The target was a DUF317 domain-containing protein, or possibly one domain of it: MNWASWTTSGVYAGAGGVRTEEVGILAGDLTVHTTWSDGQASVAVQYSGSSDWFTLAGSPVPCPSEEESRAFHQSVVEAVRAGDGATVPVAGSPPEPPPPPAP

The starting design was a 90-residue minibinder: SRSYIDRIEEIARRGEATDDSEEKRALLSELARILREQEAAARAIGMGDMLDFYLSLAEQARRNPASNAFRIFREILYPALVSALRRAQQ

The predicted pose of the binder on its target:
Amino acid sequence: MNWASWTTSGVYAGAGGVRTEEVGILAGDLTVHTTWSDGQASVAVQYSGSSDWFTLAGSPVPCPSEEESRAFHQSVVEAVRAGDGATVPVAGSPPEPPPPPAP
Amino acid sequence: SRSYIDRIEEIARRGEATDDSEEKRALLSELARILREQEAAARAIGMGDMLDFYLSLAEQARRNPASNAFRIFREILYPALVSALRRAQQ
């Protein structure tokens, strides 16, 4: 059973902010934390330097490997920057990486 | 068996059972102390970033007793943290 985590601070949410399970929309200077474990990735956000973390809506999502969870964390950071009431992206939703080749 | 892992699991159980925000904050502070004692071992097995996140979360909760930090610990971190610490003890 593998695990990993990543944290990025100084992520400024775009217009419309991000949607959380606990308090609705957060906007402004956010810190994003992704924890991957047991084939799933979970995302928490806070106002940077504040005392409260919140669950980014749509979390957890399936995430089969540690390598994939690193890329997923970057896609979360980009979704937060885009704003517009962002929730956790899923694989294939924000088409940032190239499509996988057909076998 | 590993006594500090058993204590972490008891902290999580007690924190889940209580509605008292001051007790939740105290449990997070105790857990942060335990995890700081294990910091070198945690970094040796690559769990440093997860530990740093939890210690940050506990510090935020210490500054604000009404924080939802224990809810985030329980829902996001606890399974991965306990699993990683159990692996480190084997």

The site lay mostly on the target's beta strands, where the aromatic residues Trp3, His33 and Trp53 sat among small ones such as Ser5, Thr7, Ala44 and Thr55. Loops added Met1, Pro60 and several acidic residues, including Glu21, Glu22 and Asp52. Nothing was measured: every structure and outcome here came from a predictive model.

The first candidate changed methionine 50 to arginine in the binder's third helix. Relative to the parent sequence, meaning the best design so far, this made a poorer predicted binder. The mutation put a positive charge in place of a hydrophobic side chain, but neither version could be placed reliably on the target, so no contact explained the loss.

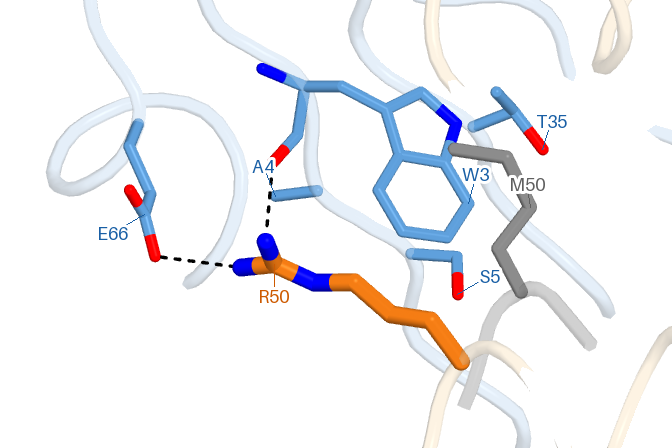
Methionine 50 to arginine, with the old side chain in gray, the new one in orange, and target residues including Trp3, Ser5 and Glu66 in blue. Each close-up shows one of several predicted models, with close polar atoms joined by dashes; a bond that most other predictions lack is treated as absent in the text.

With methionine 47 to leucine, also in helix 3, the binder was predicted to hold the target more loosely. Leucine is hydrophobic too, though branched and less flexible. Without a dependable binding position, there was no telling whether that difference was the cause.

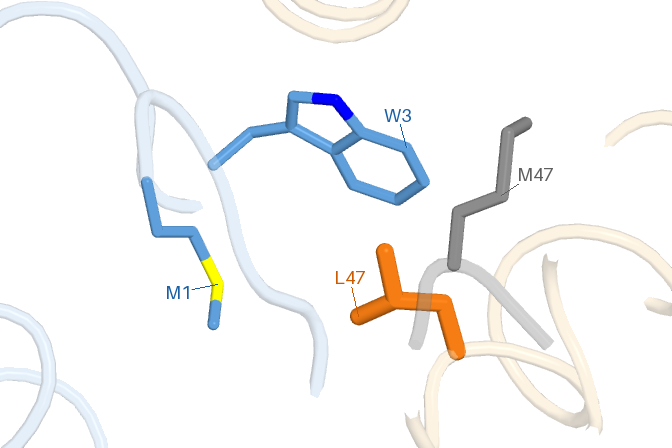
Methionine 47 to leucine, beside the target's Met1 and Trp3.

Once asparagine 64 to serine and serine 67 to tyrosine were installed in a binder loop, the design was expected to be an inferior binder. One side chain shrank and the other gained an aromatic ring, but the complex remained too uncertain to interpret.

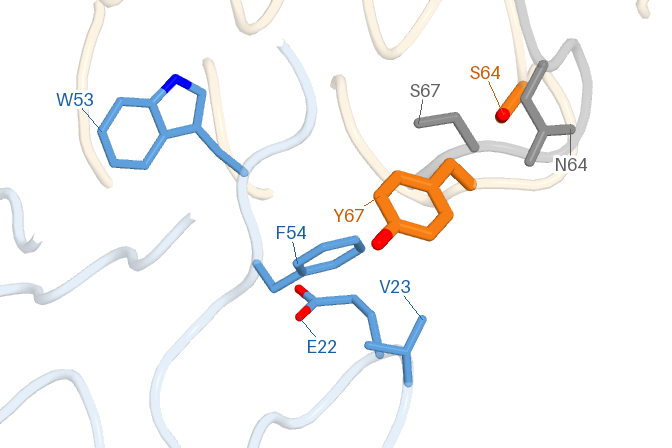
Asparagine 64 to serine and serine 67 to tyrosine, with the target's Glu22, Val23, Trp53 and Phe54.

Methionine 50 to tryptophan, together with leucine 57 to phenylalanine, weakened predicted binding. Large rings can bury a lot of surface, yet adding these two to helix 3 still left the binder without a definite place on the target.

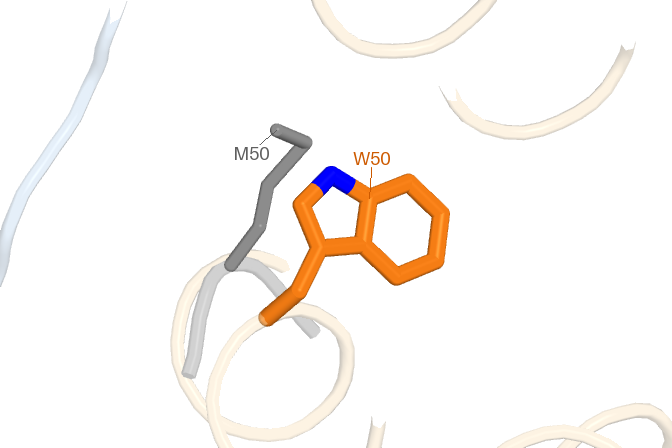
Methionine 50 to tryptophan, with no target residue near enough to draw.

Per the model, leucine 57 to tyrosine in helix 3 plus isoleucine 72 to histidine in helix 4 probably impaired recognition of the target. Both traded aliphatic side chains for more polar rings. The binding position stayed unresolved, and the starting design remained the parent sequence.

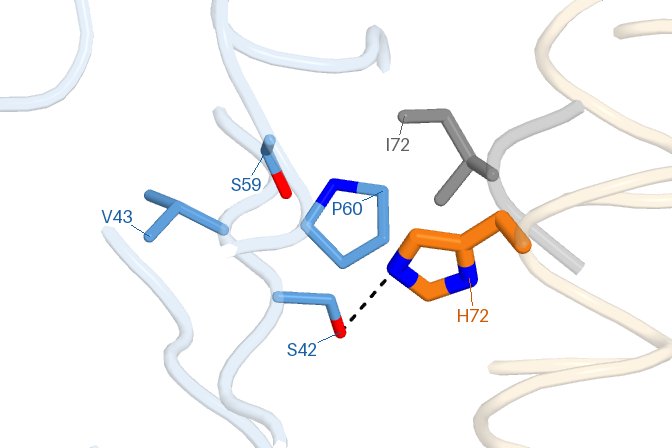
Isoleucine 72 to histidine, near the target's Ser42, Val43, Ser59 and Pro60.

Tyrosine 78 to methionine and arginine 87 to glutamate, both in helix 4, made a better predicted binder than the parent sequence. A credible complex now emerged, in which the binder's Glu87 grazed the target's Met1, Asn2 and Trp3, while Met78 made no consistent contact. Reversing the charge near the target's amino terminus may have helped, although an indirect effect of Met78 could not be excluded. Both mutations were carried forward.

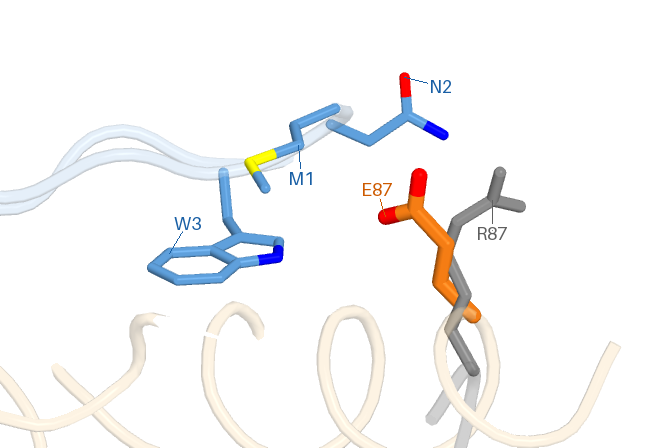
Arginine 87 to glutamate, beside the target's Met1, Asn2 and Trp3.

With serine 1 to glycine and glutamate 87 to arginine, the binder was predicted to hold the target far more loosely. It no longer settled in a reliable position. Since the binder's Ser1 had made no lasting contact, the return of arginine near the target's first residues was the likelier cause.

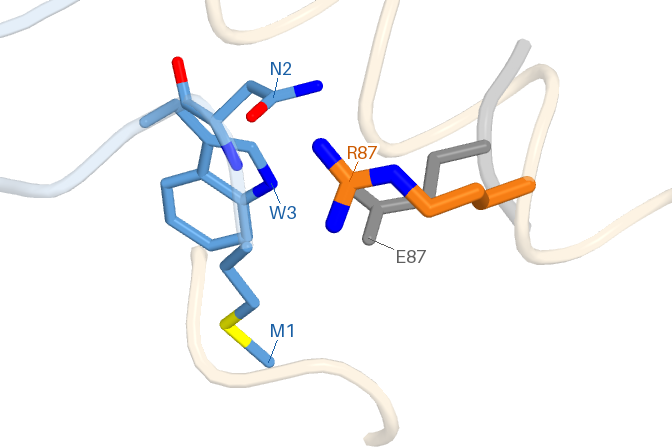
Glutamate 87 to arginine, with the target's Met1, Asn2 and Trp3.

A candidate carrying glutamine 60 to glutamate and glutamate 87 to arginine was expected to be a greatly inferior binder. In helix 3, Gln60 had rested against the target's Asp52 and hydrogen bonded to the backbone of Trp53; afterward, no trustworthy complex remained. Glutamate might have been repelled by Asp52, but its effect could not be separated from that of the arginine.

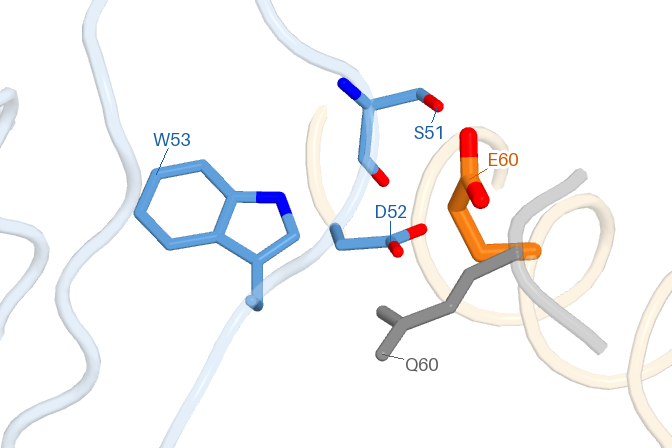
Glutamine 60 to glutamate, next to the target's Ser51, Asp52 and Trp53.

Arginine 63 to alanine with glutamate 87 to glycine sharply weakened modelled binding and left the placement uncertain. The binder's Arg63, in helix 3, had only brushed the target's Ser51, and Glu87's contacts had been light too. Those contacts hardly explained so large a loss, though glycine's tendency to loosen helices may have contributed.

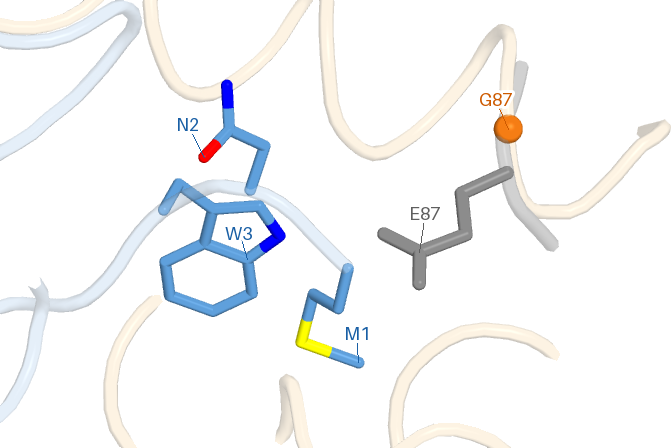
Glutamate 87 to glycine, near the target's Met1, Asn2 and Trp3.

According to the model, methionine 50 to threonine plus alanine 80 to asparagine probably impaired recognition severely. The binder's Met50 had packed against the target's Trp3, while Ala80 in helix 4 had skimmed the target's Trp3, Thr35, Trp36 and Ser37. The candidate had no clear binding position. Threonine may have been too short to reach the ring, or asparagine too large and polar for alanine's spot.

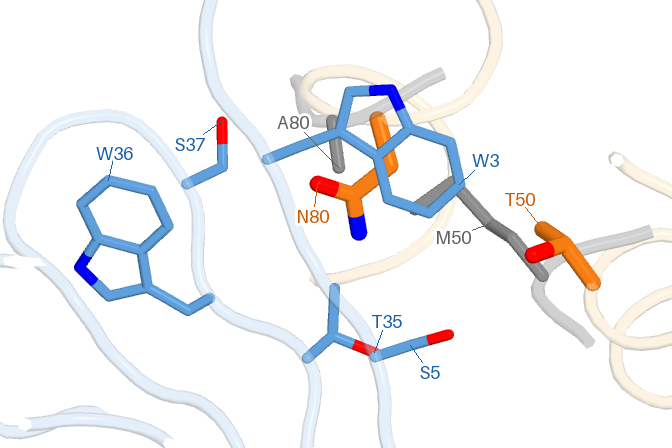
Methionine 50 to threonine and alanine 80 to asparagine, with the target's Trp3, Ser5, Thr35, Trp36 and Ser37.

Relative to the parent sequence, aspartate 49 to histidine made a poorer predicted binder. Asp49, in helix 3, had lightly touched the target's Ser5 and His33, and with histidine the complex became uncertain. This single mutation suggested that a small acidic side chain suited that polar patch better than a ring.

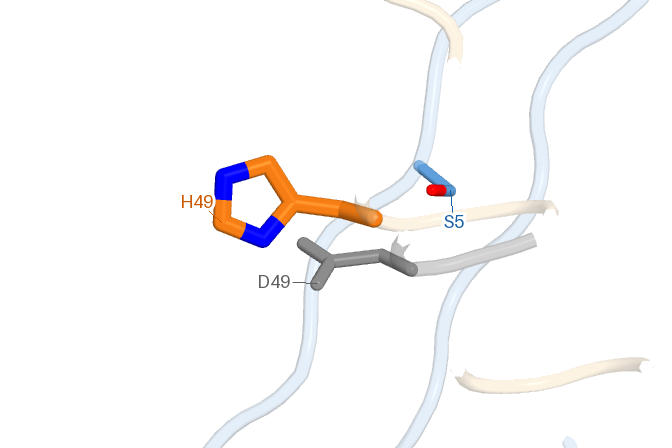
Aspartate 49 to histidine, beside the target's Ser5.

After leucine 57 to methionine and arginine 63 to asparagine, the computed hold on the target was looser. The binder's Leu57 had leaned on the target's Trp53, with Arg63 just reaching Ser51, and neither replacement could be placed with confidence. Leucine's compact shape may have fitted the tryptophan better, but either mutation could have been responsible.

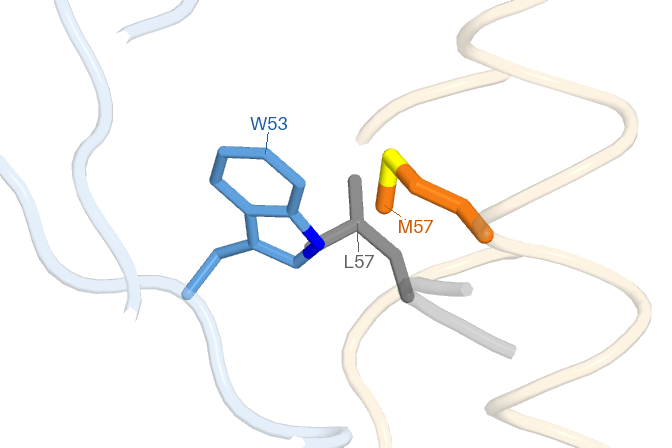
Leucine 57 to methionine, next to the target's Trp53.

With isoleucine 45 to serine in helix 2 and alanine 80 to glycine installed, the design was expected to be a far inferior binder. Both original residues had made glancing contact with the target's Trp3, and the candidate lost its defined position. Removing hydrophobic surface near that ring, or making helix 4 more flexible, could have accounted for it.

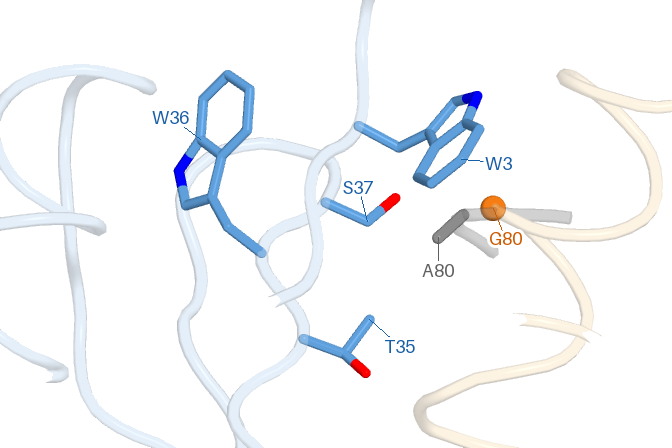
Alanine 80 to glycine, with the target's Trp3, Thr35, Trp36 and Ser37.

Isoleucine 76 to glutamine and alanine 80 to phenylalanine greatly weakened predicted binding. Ile76, in helix 4, had nestled against the target's Ser42 and Ala44, and no convincing complex survived the change. Glutamine may have been too polar there, or phenylalanine too bulky. Three different replacements for the binder's Ala80 had now accompanied large losses, though always alongside another mutation.

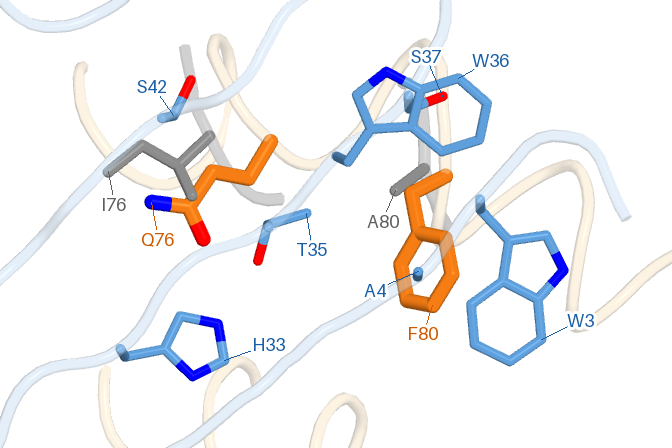
Isoleucine 76 to glutamine and alanine 80 to phenylalanine, among target residues including Trp3, His33, Thr35 and Ser42.

Per the model, tyrosine 54 to asparagine in helix 3 probably enhanced recognition. Neither side chain touched the target consistently, but new packing appeared elsewhere: the binder's Ile45, Met50 and Phe53 met the target's Trp3, Ala4 and Thr7, respectively. Removing the bulky ring may have let the helices settle differently. Asn54 joined the parent sequence.

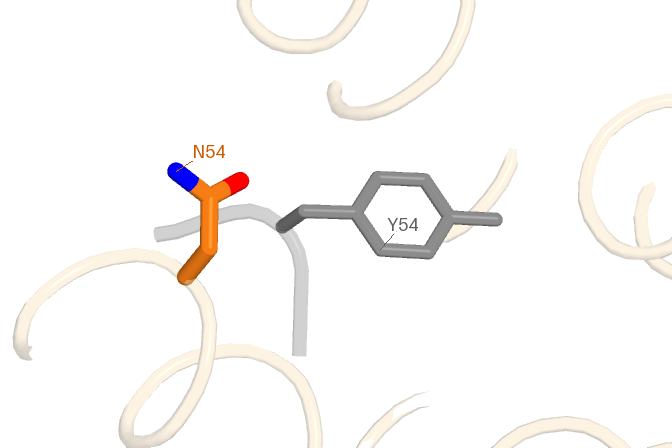
Tyrosine 54 to asparagine, with no target residue close enough to show.

Compared with that parent sequence, isoleucine 72 to lysine and glutamate 87 to methionine made a far better predicted binder. Where the binder's Ile72 had packed against the target's Trp53, Lys72 formed salt bridges with Glu21 and Glu22 and a hydrogen bond to Thr55. Lysine's long, positively charged side chain was a natural match for this acidic loop. The binder's Glu87 had by now been resting on the target's Trp3 and hydrogen bonding to it, whereas Met87 lay against both Met1 and Trp3.

The binder also shifted, giving up the three packing contacts that had arrived with Asn54. In exchange, its Asp49 hydrogen bonded to the target's Ser5 and Thr7, and its backbone at Met50 bonded to Ser5 as well. Both mutations were kept.

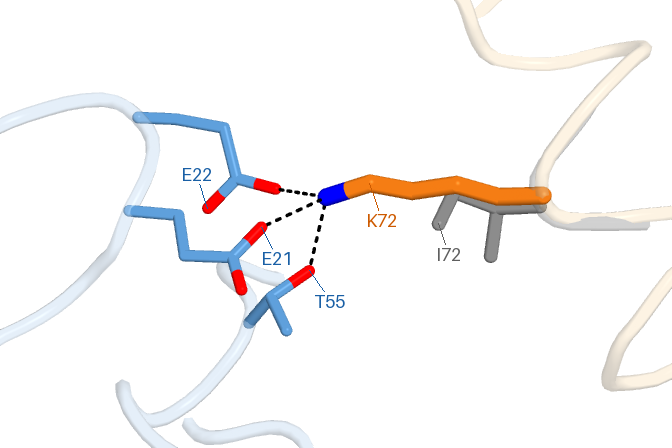
Isoleucine 72 to lysine, with the target's Glu21, Glu22 and Thr55.

With methionine 87 to glutamate, the binder was predicted to hold the target about as tightly as the parent sequence did. Packing against the target's Met1 and Trp3 gave way to a hydrogen bond with Trp3, and the binder's Arg63 gained one to the target's Ser51. The apparently even trade pointed to Lys72 as the main source of the preceding gain. The parent sequence kept Met87.

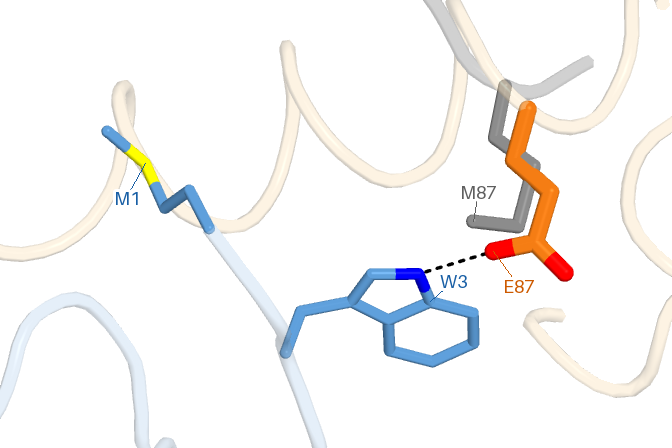
Methionine 87 to glutamate, beside the target's Met1 and Trp3.

The best design overall carried Asn54, Lys72, Met78 and Met87, and was predicted to bind far better than the start, with a confidently modelled interface: SRSYIDRIEEIARRGEATDDSEEKRALLSELARILREQEAAARAIGMGDMLDFNLSLAEQARRNPASNAFRKFREILMPALVSALRMAQQ

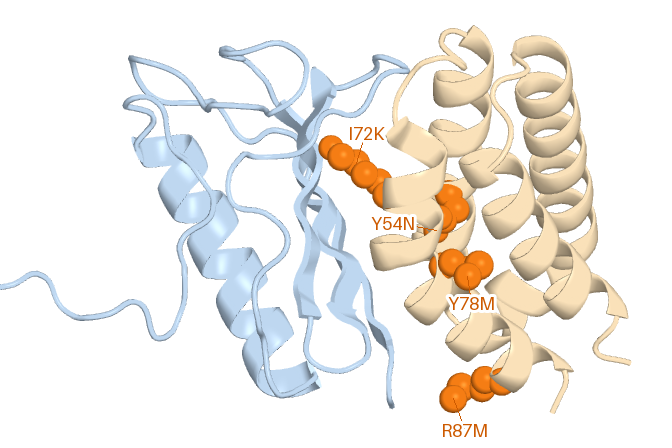
The whole final complex, with the target in pale blue, the binder in pale orange and the side chains that differ from the start as orange spheres.

What the predictions favored was a binder whose third and fourth helices covered two target tryptophans and met the polar groups around them. The binder's Met47, Met50, Ala84 and Met87 gave the target's Trp3 a hydrophobic surround. Its Phe53 and Leu57 covered the target's Trp53, and its Ile76 rested on the target's Pro60.

Among polar contacts, the clearest preference was for lysine at binder position 72, facing the target's Glu21 and Glu22. A small acidic residue at 49 hydrogen bonded to the target's Ser5, Thr7 and His33, a neutral glutamine at 60 bonded to the backbone of Trp53, and arginine at 63 paired with Asp52. Position 87 accepted methionine or glutamate, and position 54, without steady contact of its own, did better with asparagine than tyrosine.

The predictions disfavored histidine at 49 and, in the starting design, leucine at 47 or arginine at 50. Less certainly, because these mutations came in pairs, they also argued against arginine or glycine at 87, a negative charge at 60, a polar residue at 76, and replacing the binder's Leu57, Arg63 or small Ala80.